The target is a cupin domain-containing protein: MPDYAIVNLLAIDDAVGGRIPGLEGRFSRKHLGSRELGISRFTYAPNVRNPGGHSHREQEEAYVVVGGSGRVRLDDEIHDVRQWDVIRVAPEVVRAFEAGPDGLDLIAVGGHKPEGGDGVPSNSPWPDAR

The starting binder is an antibody Fv: VH: QVQLQESGPGLVKPSETLSLTCTVSGFSISTAFLHWVRQAPGKGLEWLGVITGRGDTSYNTPFTSRLTISVDTSKNQFSLKLSSVTAADTAVYYCARTGHLAFAHWGQGTLVTVSS VL: EIVLTQSPDFQSVTPKEKVTITCRASQSIYYFLHWYQQKPDQSPKLLIKHASTLESGIPSRFSGSGSGTDFTLTINSLEAEDAATYYCQQSYNYPYTFGQGTKLEIK

Structure prediction before any mutation:
């Protein structure tokens, strides 16, 4: 493994693959050959949300809002987020994002990823207005 | 310190509307998920629904046509209205708040009896 | 809707004994399972969150285990004050649901 690597996140293909319309996710961990860091970019079209959430078994994550605005669900709280907010999330906390009318552009930073995967899905949808 | 307290009439006539208010303190209602749970005498706990501080709701399936949960952030209150009540709606009604998705905080509960 | 089935419905127990209560989910709920204790004329009290995490202030004789569909609450040396009804509850998906309850009485 080389001592350093440089990749452009815009040159990495979207891994979400249209499963959530208006959401793209680009993951650099493998492209960088990184052991200790995962760095990803998530882009949300206006008003697009994660339909559910997830937590992790072991991995702490942080998110940096680099563009747009929106809100984040953290377990049983909902908070507004805006550009240059940093959101640190302990592994067990369920997180999900929703973009505002101008979209949402996030950098996600994860720690060491254990073998066998780390994500735990949560199917608690956003309560919707009627 | 987090506190929730139910208030409202303890007796409601059949076919009328059951109306309760939960007054909260010790946390910001604007970011919270706020729930109603009931318990018929001698029976188990039944989740009725949830509201967020912005007014987003989810109701348990049997109640979708009769239940309205509302929030008033300026008063630190949220409320329950259950229309067209029958004797089957006689229960202790709890308001509750979740922490880490579990019901860590409960009101004292208020008994509502549906009787003519 | 996710159905939670507790076993047993009722148990008469002697102080100092080990008590085990089970909760089975109708589908996987991962670790989104919580346990509550309710004494007569009182609000429910959270004991265990996320299957196995003891809530602050709860005695260490209480423990929880399991994941997926099968969960267990254990009281490792029963005390008289533990006579109560116990409920499991899932937060994996709306509607949130409770088990039917397990009543423990002291012999």
């Amino acid at each position: 493994m080389p001592d350093y690597a440089i990749v452009n996140l815009l040159a990495i293909d979207d891994a979400v693959g249209g499963r959530i319309p208006g959401l793209e996710g680009r993951f650099s961990r493998k492209h960088l050959g990184s052991r200790e860091l995962g760095i990803s970019r998530f882009t949300y079209a206006p008003n697009v949300r994660n339909p559910g959430g997830h937590s992790h078994r072991e991995q702490e994550e942080a998110y940096v809002v680099v563009g747009g605005s929106g809100r984040v669900r953290l377990d049983d709280e909902i908070h507004d987020v805006r550009q240059w907010d940093v959101i640190r999330v302990a592994p067990e906390v369920v997180r999900a994002f929703e973009a505002g009318p101008d979209g949402l552009d996030l950098i996600a930073v994860g720690g060491h990823k254990p073998e066998g995967g780390d994500g735990v899905p949560s199917n608690s949808p956003w309560p919707d207005a009627r | 310190q987090v506190q929730l307290q139910e208030s409202g009439p303890g007796l409601v006539k059949p076919s009328e509307t059951l109306s309760l208010t939960c007054t909260v303190s010790g946390f910001s209602i604007s970011t919270a998920f706020l729930h109603w749970v009931r318990q018929a005498p001698g029976k188990g706990l039944e989740w009725l629904g949830v509201i967020t501080g912005r007014g987003d709701t989810s109701y348990n399936t049997p109640f979708t046509s009769r239940l309205t949960i509302s929030v008033d952030t300026s008063k630190n209150q949220f409320s329950l209205k259950l229309s067209s009540v029958t004797a089957a709606d006689t229960a202790v009604y709890y308001c509750a708040r979740t922490g880490h998705l579990a019901f860590a905080h409960w009101g004292q509960g208020t008994l509502v009896t549906v009787s003519s | 809707e996710i159905v939670l089935t507790q076993s047993p419905d009722f148990q008469s127990v002697t102080p100092k004994e080990k008590v085990t209560i089970t909760c089975r989910a109708s589908q996987s709920i991962y670790y989104f399972l919580h346990w509550y204790q309710q004494k007569p004329d009182q609000s429910p009290k959270l004991l265990i969150k996320h299957a196995s995490t003891l809530e602050s202030g709860i005695p260490s004789r209480f423990s929880g285990s399991g994941s997926g569909t099968d969960f267990t609450l254990t009281i490792n040396s029963l005390e008289a004050e533990d006579a109560a009804t116990y409920y499991c509850q899932q937060s994996y998906n709306y509607p949130y649901t409770f088990g039917q309850g397990t009543k423990l009485e002291i012999k």

The site centres on target residues R71 to D80, which include the acidic run D75, D76 and E77, and on the proline-rich stretch from V120 to D128. The heavy chain covers the first segment and reaches target P127, while the light chain lies mainly along the second. Binder residues are marked heavy or light, and numbering runs sequentially along each chain. All structures and outcomes here are computed, not measured.

## Heavy V50→Q

Heavy V50, in CDR-H2, rests against target P127. Following V50→Q, the binder is predicted to bind far less tightly than the starting design, which remains the current lead. No reliable bound structure emerges, but a longer, polar side chain probably suits the proline ring poorly.

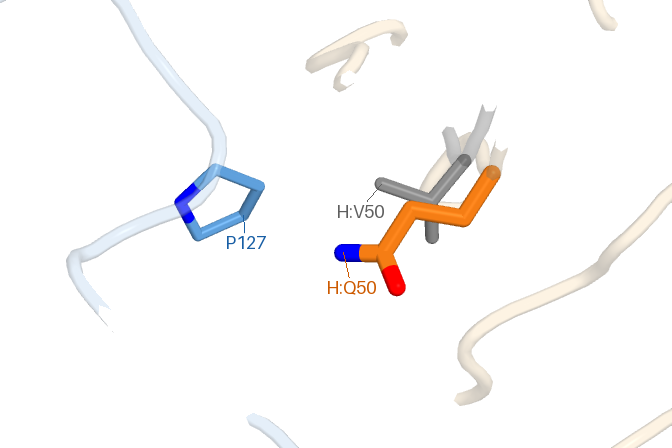
Heavy V50→Q beside target P127, with the old side chain gray, the new one orange and target residues blue. Each close-up shows one of several predicted models, with close polar atoms joined by dashes; the text counts only contacts that most of the models share.

## Light Y31→F/Y94→F

Light Y31 hydrogen-bonds to target S55 and touches V120, while light Y94 lies against target P125 and P127. With both mutations present, predicted binding appears diminished. The rings keep their nonpolar contacts, but the bond to target S55 goes. Either missing hydroxyl could be responsible.

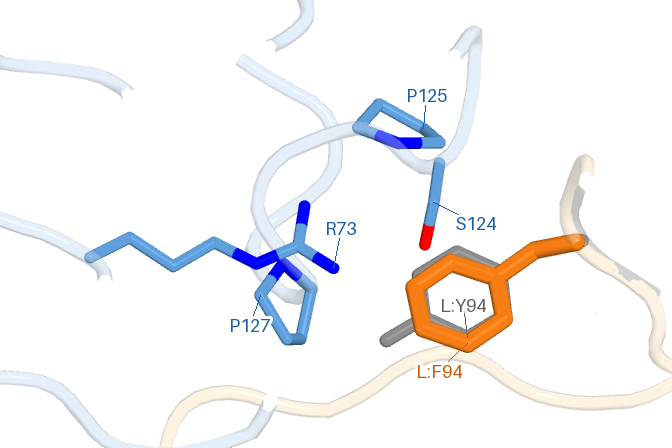
Light Y94→F with target R73, S124, P125 and P127.

## Heavy V50→M/H100→N

Heavy V50 touches target P127, and heavy H100, in CDR-H3, hydrogen-bonds to target D75 and, through its backbone, D76. Of the current lead and this candidate, the lead is by far the better predicted binder. The candidate cannot be placed with confidence. Together with the glutamine result, this hints at limited room around heavy 50, though losing the histidine may also matter.

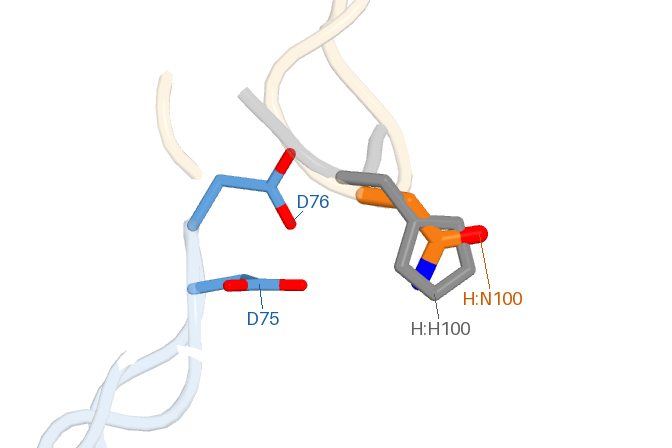
Heavy H100→N with target D75 and D76.

## Heavy T31→V/D56→F

Heavy T31 pairs backbones with target I78 and touches H79. Heavy D56 forms a salt bridge with target R71 and contacts D128. Following T31→V/D56→F, the binder is expected to bind less tightly. The valine adds contact with target E77, but the phenylalanine cannot bridge to target R71, the likelier cause of the decline.

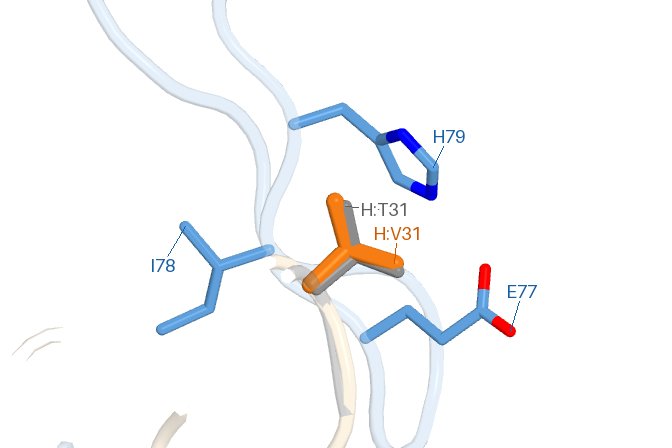
Heavy T31→V with target E77, I78 and H79.

## Heavy F33→L

Heavy F33, in CDR-H1, sits among target R73, D76, E77, I78 and P127. In the presence of F33→L, modelled binding appears greatly enhanced, and this candidate becomes the current lead. Leucine keeps the backbone hydrogen bond to target D76 without pressing against that residue, and retains the other neighbours. Heavy T98 and G99 also lose contacts with target D76, so the gain probably comes from an easier fit in a tight space.

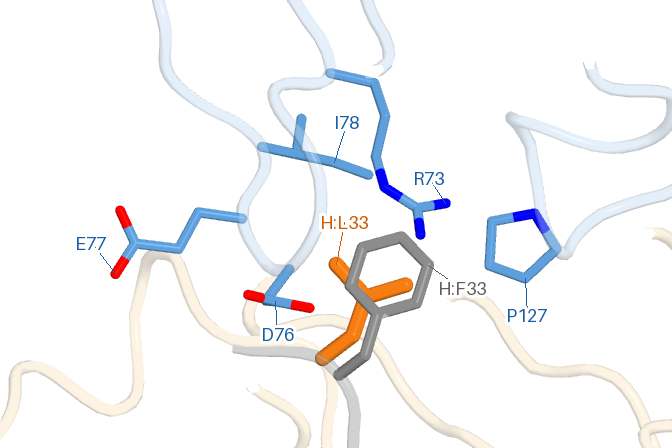
Heavy F33→L among target R73, D76, E77, I78 and P127.

## Heavy L33→Y

Tyrosine replaces the leucine lying against target R73, E77, I78 and P127. Between this candidate and the current lead, the prediction strongly favors the lead. The ring restores much the same contacts with target D76 that phenylalanine gave, which suggests that they reflect crowding.

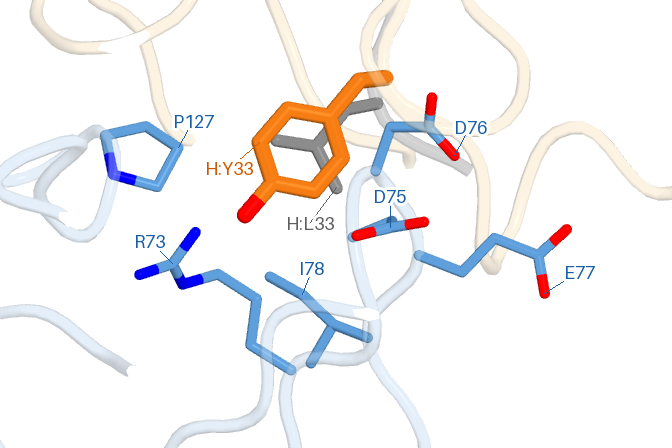
Heavy L33→Y among target R73, D75 to I78 and P127.

## Heavy T52→W/light Y31→L

Heavy T52 touches target P127, and light Y31 contacts target S55 and V120. With these mutations, the binder is predicted to bind about as tightly as the current lead, which is kept. The tryptophan reaches target R71 and I78 and hydrogen-bonds to the latter's backbone, while the leucine makes no lasting contact. A gain on one chain may offset a loss on the other.

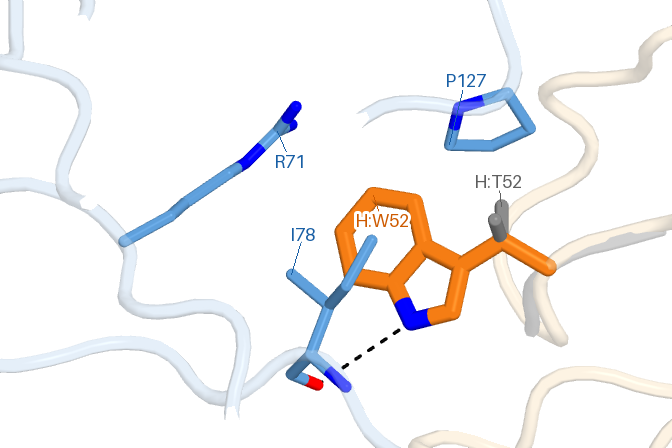
Heavy T52→W with target R71, I78 and P127.

## Heavy A32→K/L33→W

Heavy A32 only grazes target D76 and E77, while heavy L33 fills the space by target R73, I78 and P127. With A32→K/L33→W, computed binding appears sharply diminished, and no dependable pose is found. An oversized tryptophan would fit the trend at heavy 33, but the lysine's share is unknown.

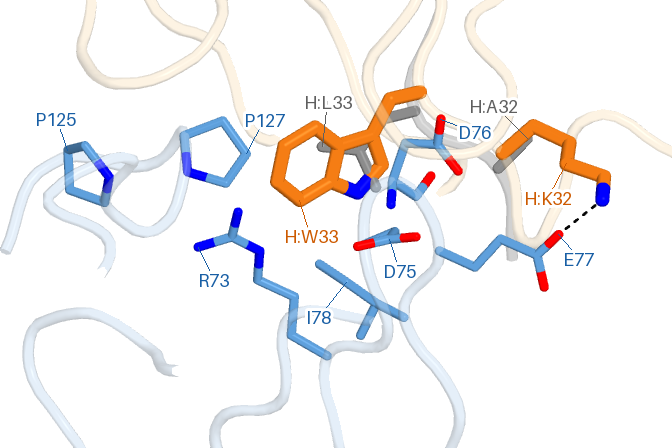
Heavy A32→K/L33→W with target R73, D75 to I78, P125 and P127.

## Heavy R54→Y/S58→E

In CDR-H2, heavy R54 lies against target R71 despite their like charges, and heavy S58 touches target P127. Of the two designs, the current lead is predicted to be much the better binder. The candidate's placement is too uncertain for contacts to explain the loss or assign it to either mutation.

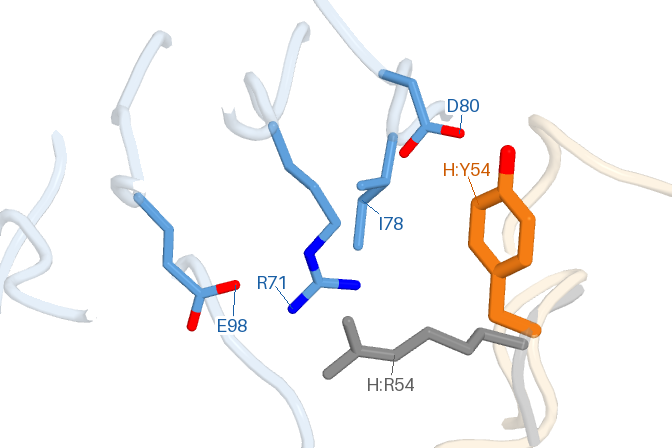
Heavy R54→Y, laid onto the earlier design's pose, with target R71, I78, D80 and E98.

## Light Y94→S

In the current lead, light Y94 of CDR-L3 hydrogen-bonds to target R73 and S124 and covers P127. Following Y94→S, the binder is expected to hold the target less tightly. Serine keeps no consistent contact, presumably because it is too short to span the gap the ring fills.

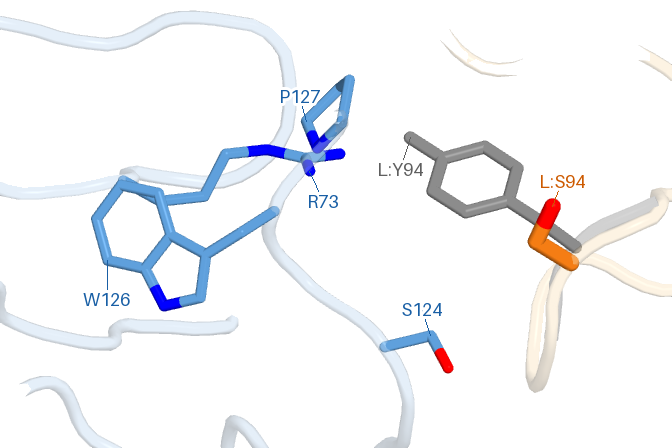
Light Y94→S with target R73, S124, W126 and P127.

## Light Y30→F

Light Y30, in CDR-L1, lies over target V120 and P121. In the presence of Y30→F, predicted binding appears essentially unaffected, and the lead keeps its tyrosine. Phenylalanine makes the same contacts, so the hydroxyl seems dispensable on this nonpolar patch.

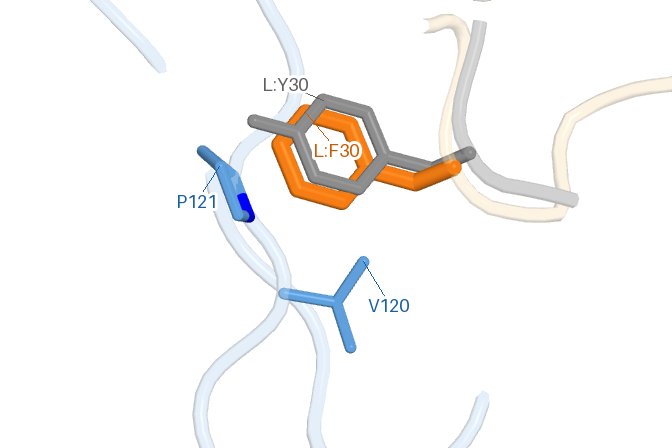
Light Y30→F with target V120 and P121.

## Heavy D56→E

Heavy D56 bridges to target R71 while sitting close to the like-charged target D128. Of the current lead and this candidate, the better predicted binder is the candidate, so D56→E is carried forward. Glutamate keeps the same partners, and heavy R54 gains a salt bridge with target D80. That bridge also appears in less successful candidates, so the benefit may lie in a more comfortable reach to target R71.

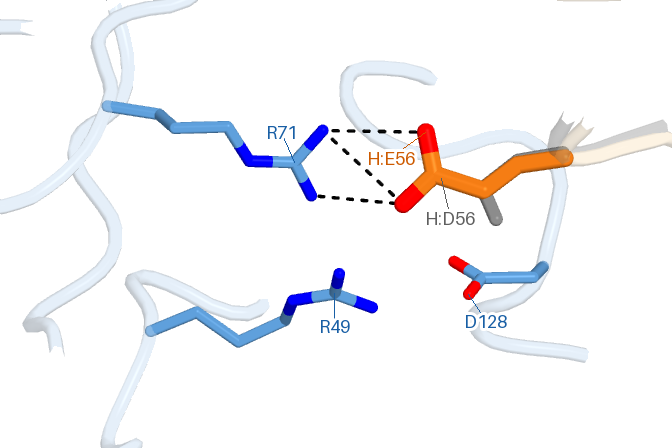
Heavy D56→E with target R49, R71 and D128.

## Heavy T31→Y

Heavy T31 contacts target H79 and the backbone of target I78. After T31→Y, the binder is modelled to bind about as tightly as the current lead, and the mutation is not kept. Like valine earlier, tyrosine adds contact with target E77 and preserves the backbone bond, which probably matters more than the side chain.

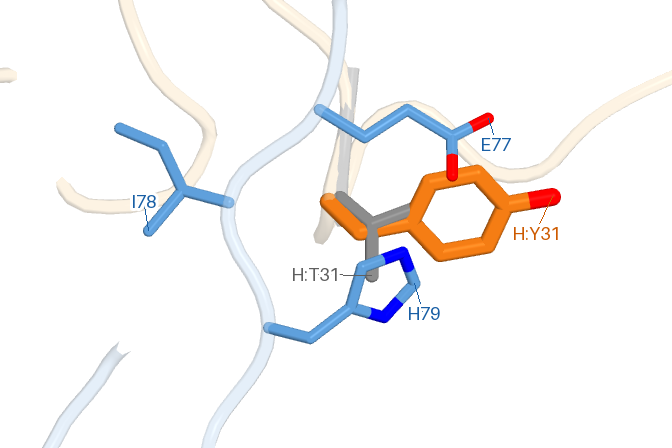
Heavy T31→Y with target E77, I78 and H79.

## Light F32→Y/Y92→F

Light F32 touches target V94, V120 and S122, while light Y92 runs along target S122 to S124. With F32→Y/Y92→F, predicted binding appears enhanced, and both mutations join the current lead. Light Y32 adds hydrogen bonds to target S55 and the backbone of V120 and P121. Light F92 gives up a side-chain bond to target N123, but CDR-L3 bonds more extensively to target S124. The new hydroxyl plausibly helps by satisfying nearby polar groups, although neither mutation is tested alone.

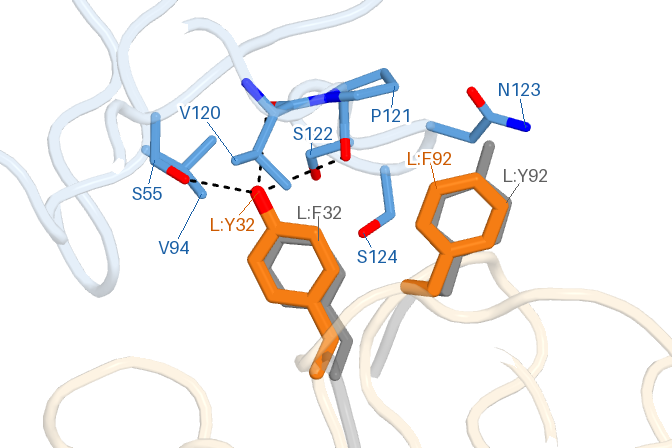
Light F32→Y/Y92→F with target S55, V94 and V120 to S124.

## Heavy T98→V/light S91→R

Heavy T98 hydrogen-bonds to target D76, and the backbone of light S91 to target S124. Between this candidate and the current lead, the lead is the far stronger predicted binder. The arginine forms a salt bridge with target D76, but both original bonds disappear, as do those from heavy H100 to target D75 and D76. Added bulk, the lost hydroxyl or both probably disrupt this polar network.

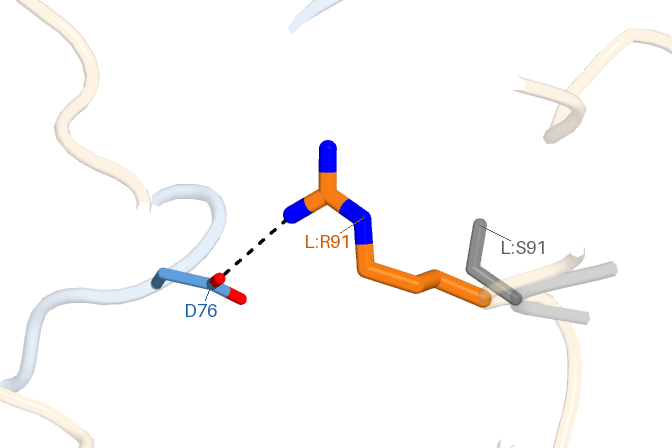
Light S91→R with target D76.

## Heavy R97→H

Heavy R97, in CDR-H3, forms a salt bridge with target E77. Following R97→H, the binder is predicted to bind about as tightly as the current lead, which stays unchanged. Histidine loses the bridge and merely brushes target D76, suggesting that this charge pair contributes little.

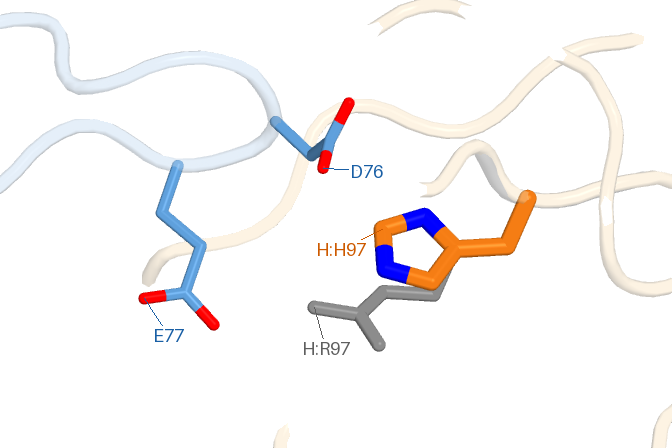
Heavy R97→H with target D76 and E77.

## What the predictions favor

The best design overall carries heavy F33→L/D56→E and light F32→Y/Y92→F. Its interface is modelled with confidence, and it is predicted to bind far better than the start.

Its sequence is: VH: QVQLQESGPGLVKPSETLSLTCTVSGFSISTALLHWVRQAPGKGLEWLGVITGRGETSYNTPFTSRLTISVDTSKNQFSLKLSSVTAADTAVYYCARTGHLAFAHWGQGTLVTVSS VL: EIVLTQSPDFQSVTPKEKVTITCRASQSIYYYLHWYQQKPDQSPKLLIKHASTLESGIPSRFSGSGSGTDFTLTINSLEAEDAATYYCQQSFNYPYTFGQGTKLEIK

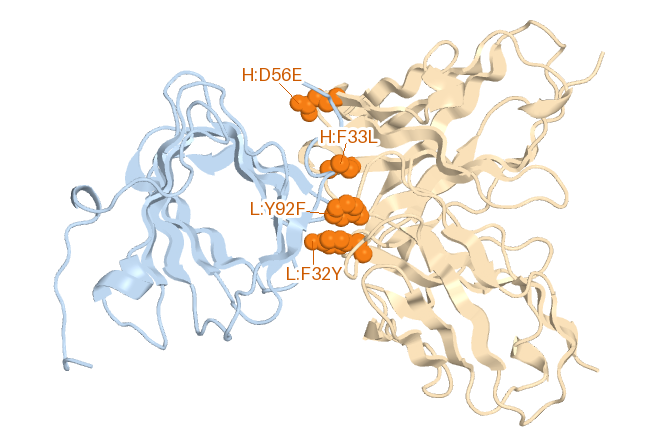
The final complex, with the target pale blue, the binder pale orange and side chains that differ from the start as orange spheres.

On the heavy chain, the predictions favor leucine over an aromatic ring at position 33, between target R73, I78 and P127. They prefer glutamate at heavy 56, opposite target R71, and support keeping the hydrogen bonds from heavy T98 and H100 to target D75 and D76. Heavy 50 is best left as a compact valine.

On the light chain, they favor aromatic side chains along target V120 to P127: tyrosine at light 32 together with phenylalanine at light 92, and tyrosine at light 94. Light 30, heavy 31 and heavy 97 tolerate the single mutations tried.

The changes to avoid are bulk at heavy 33, longer side chains at heavy 50, a small residue at light 94, and the pairs heavy R54→Y/S58→E and heavy T98→V/light S91→R. Around target D76 especially, the predictions favor an uncrowded fit over extra contacts.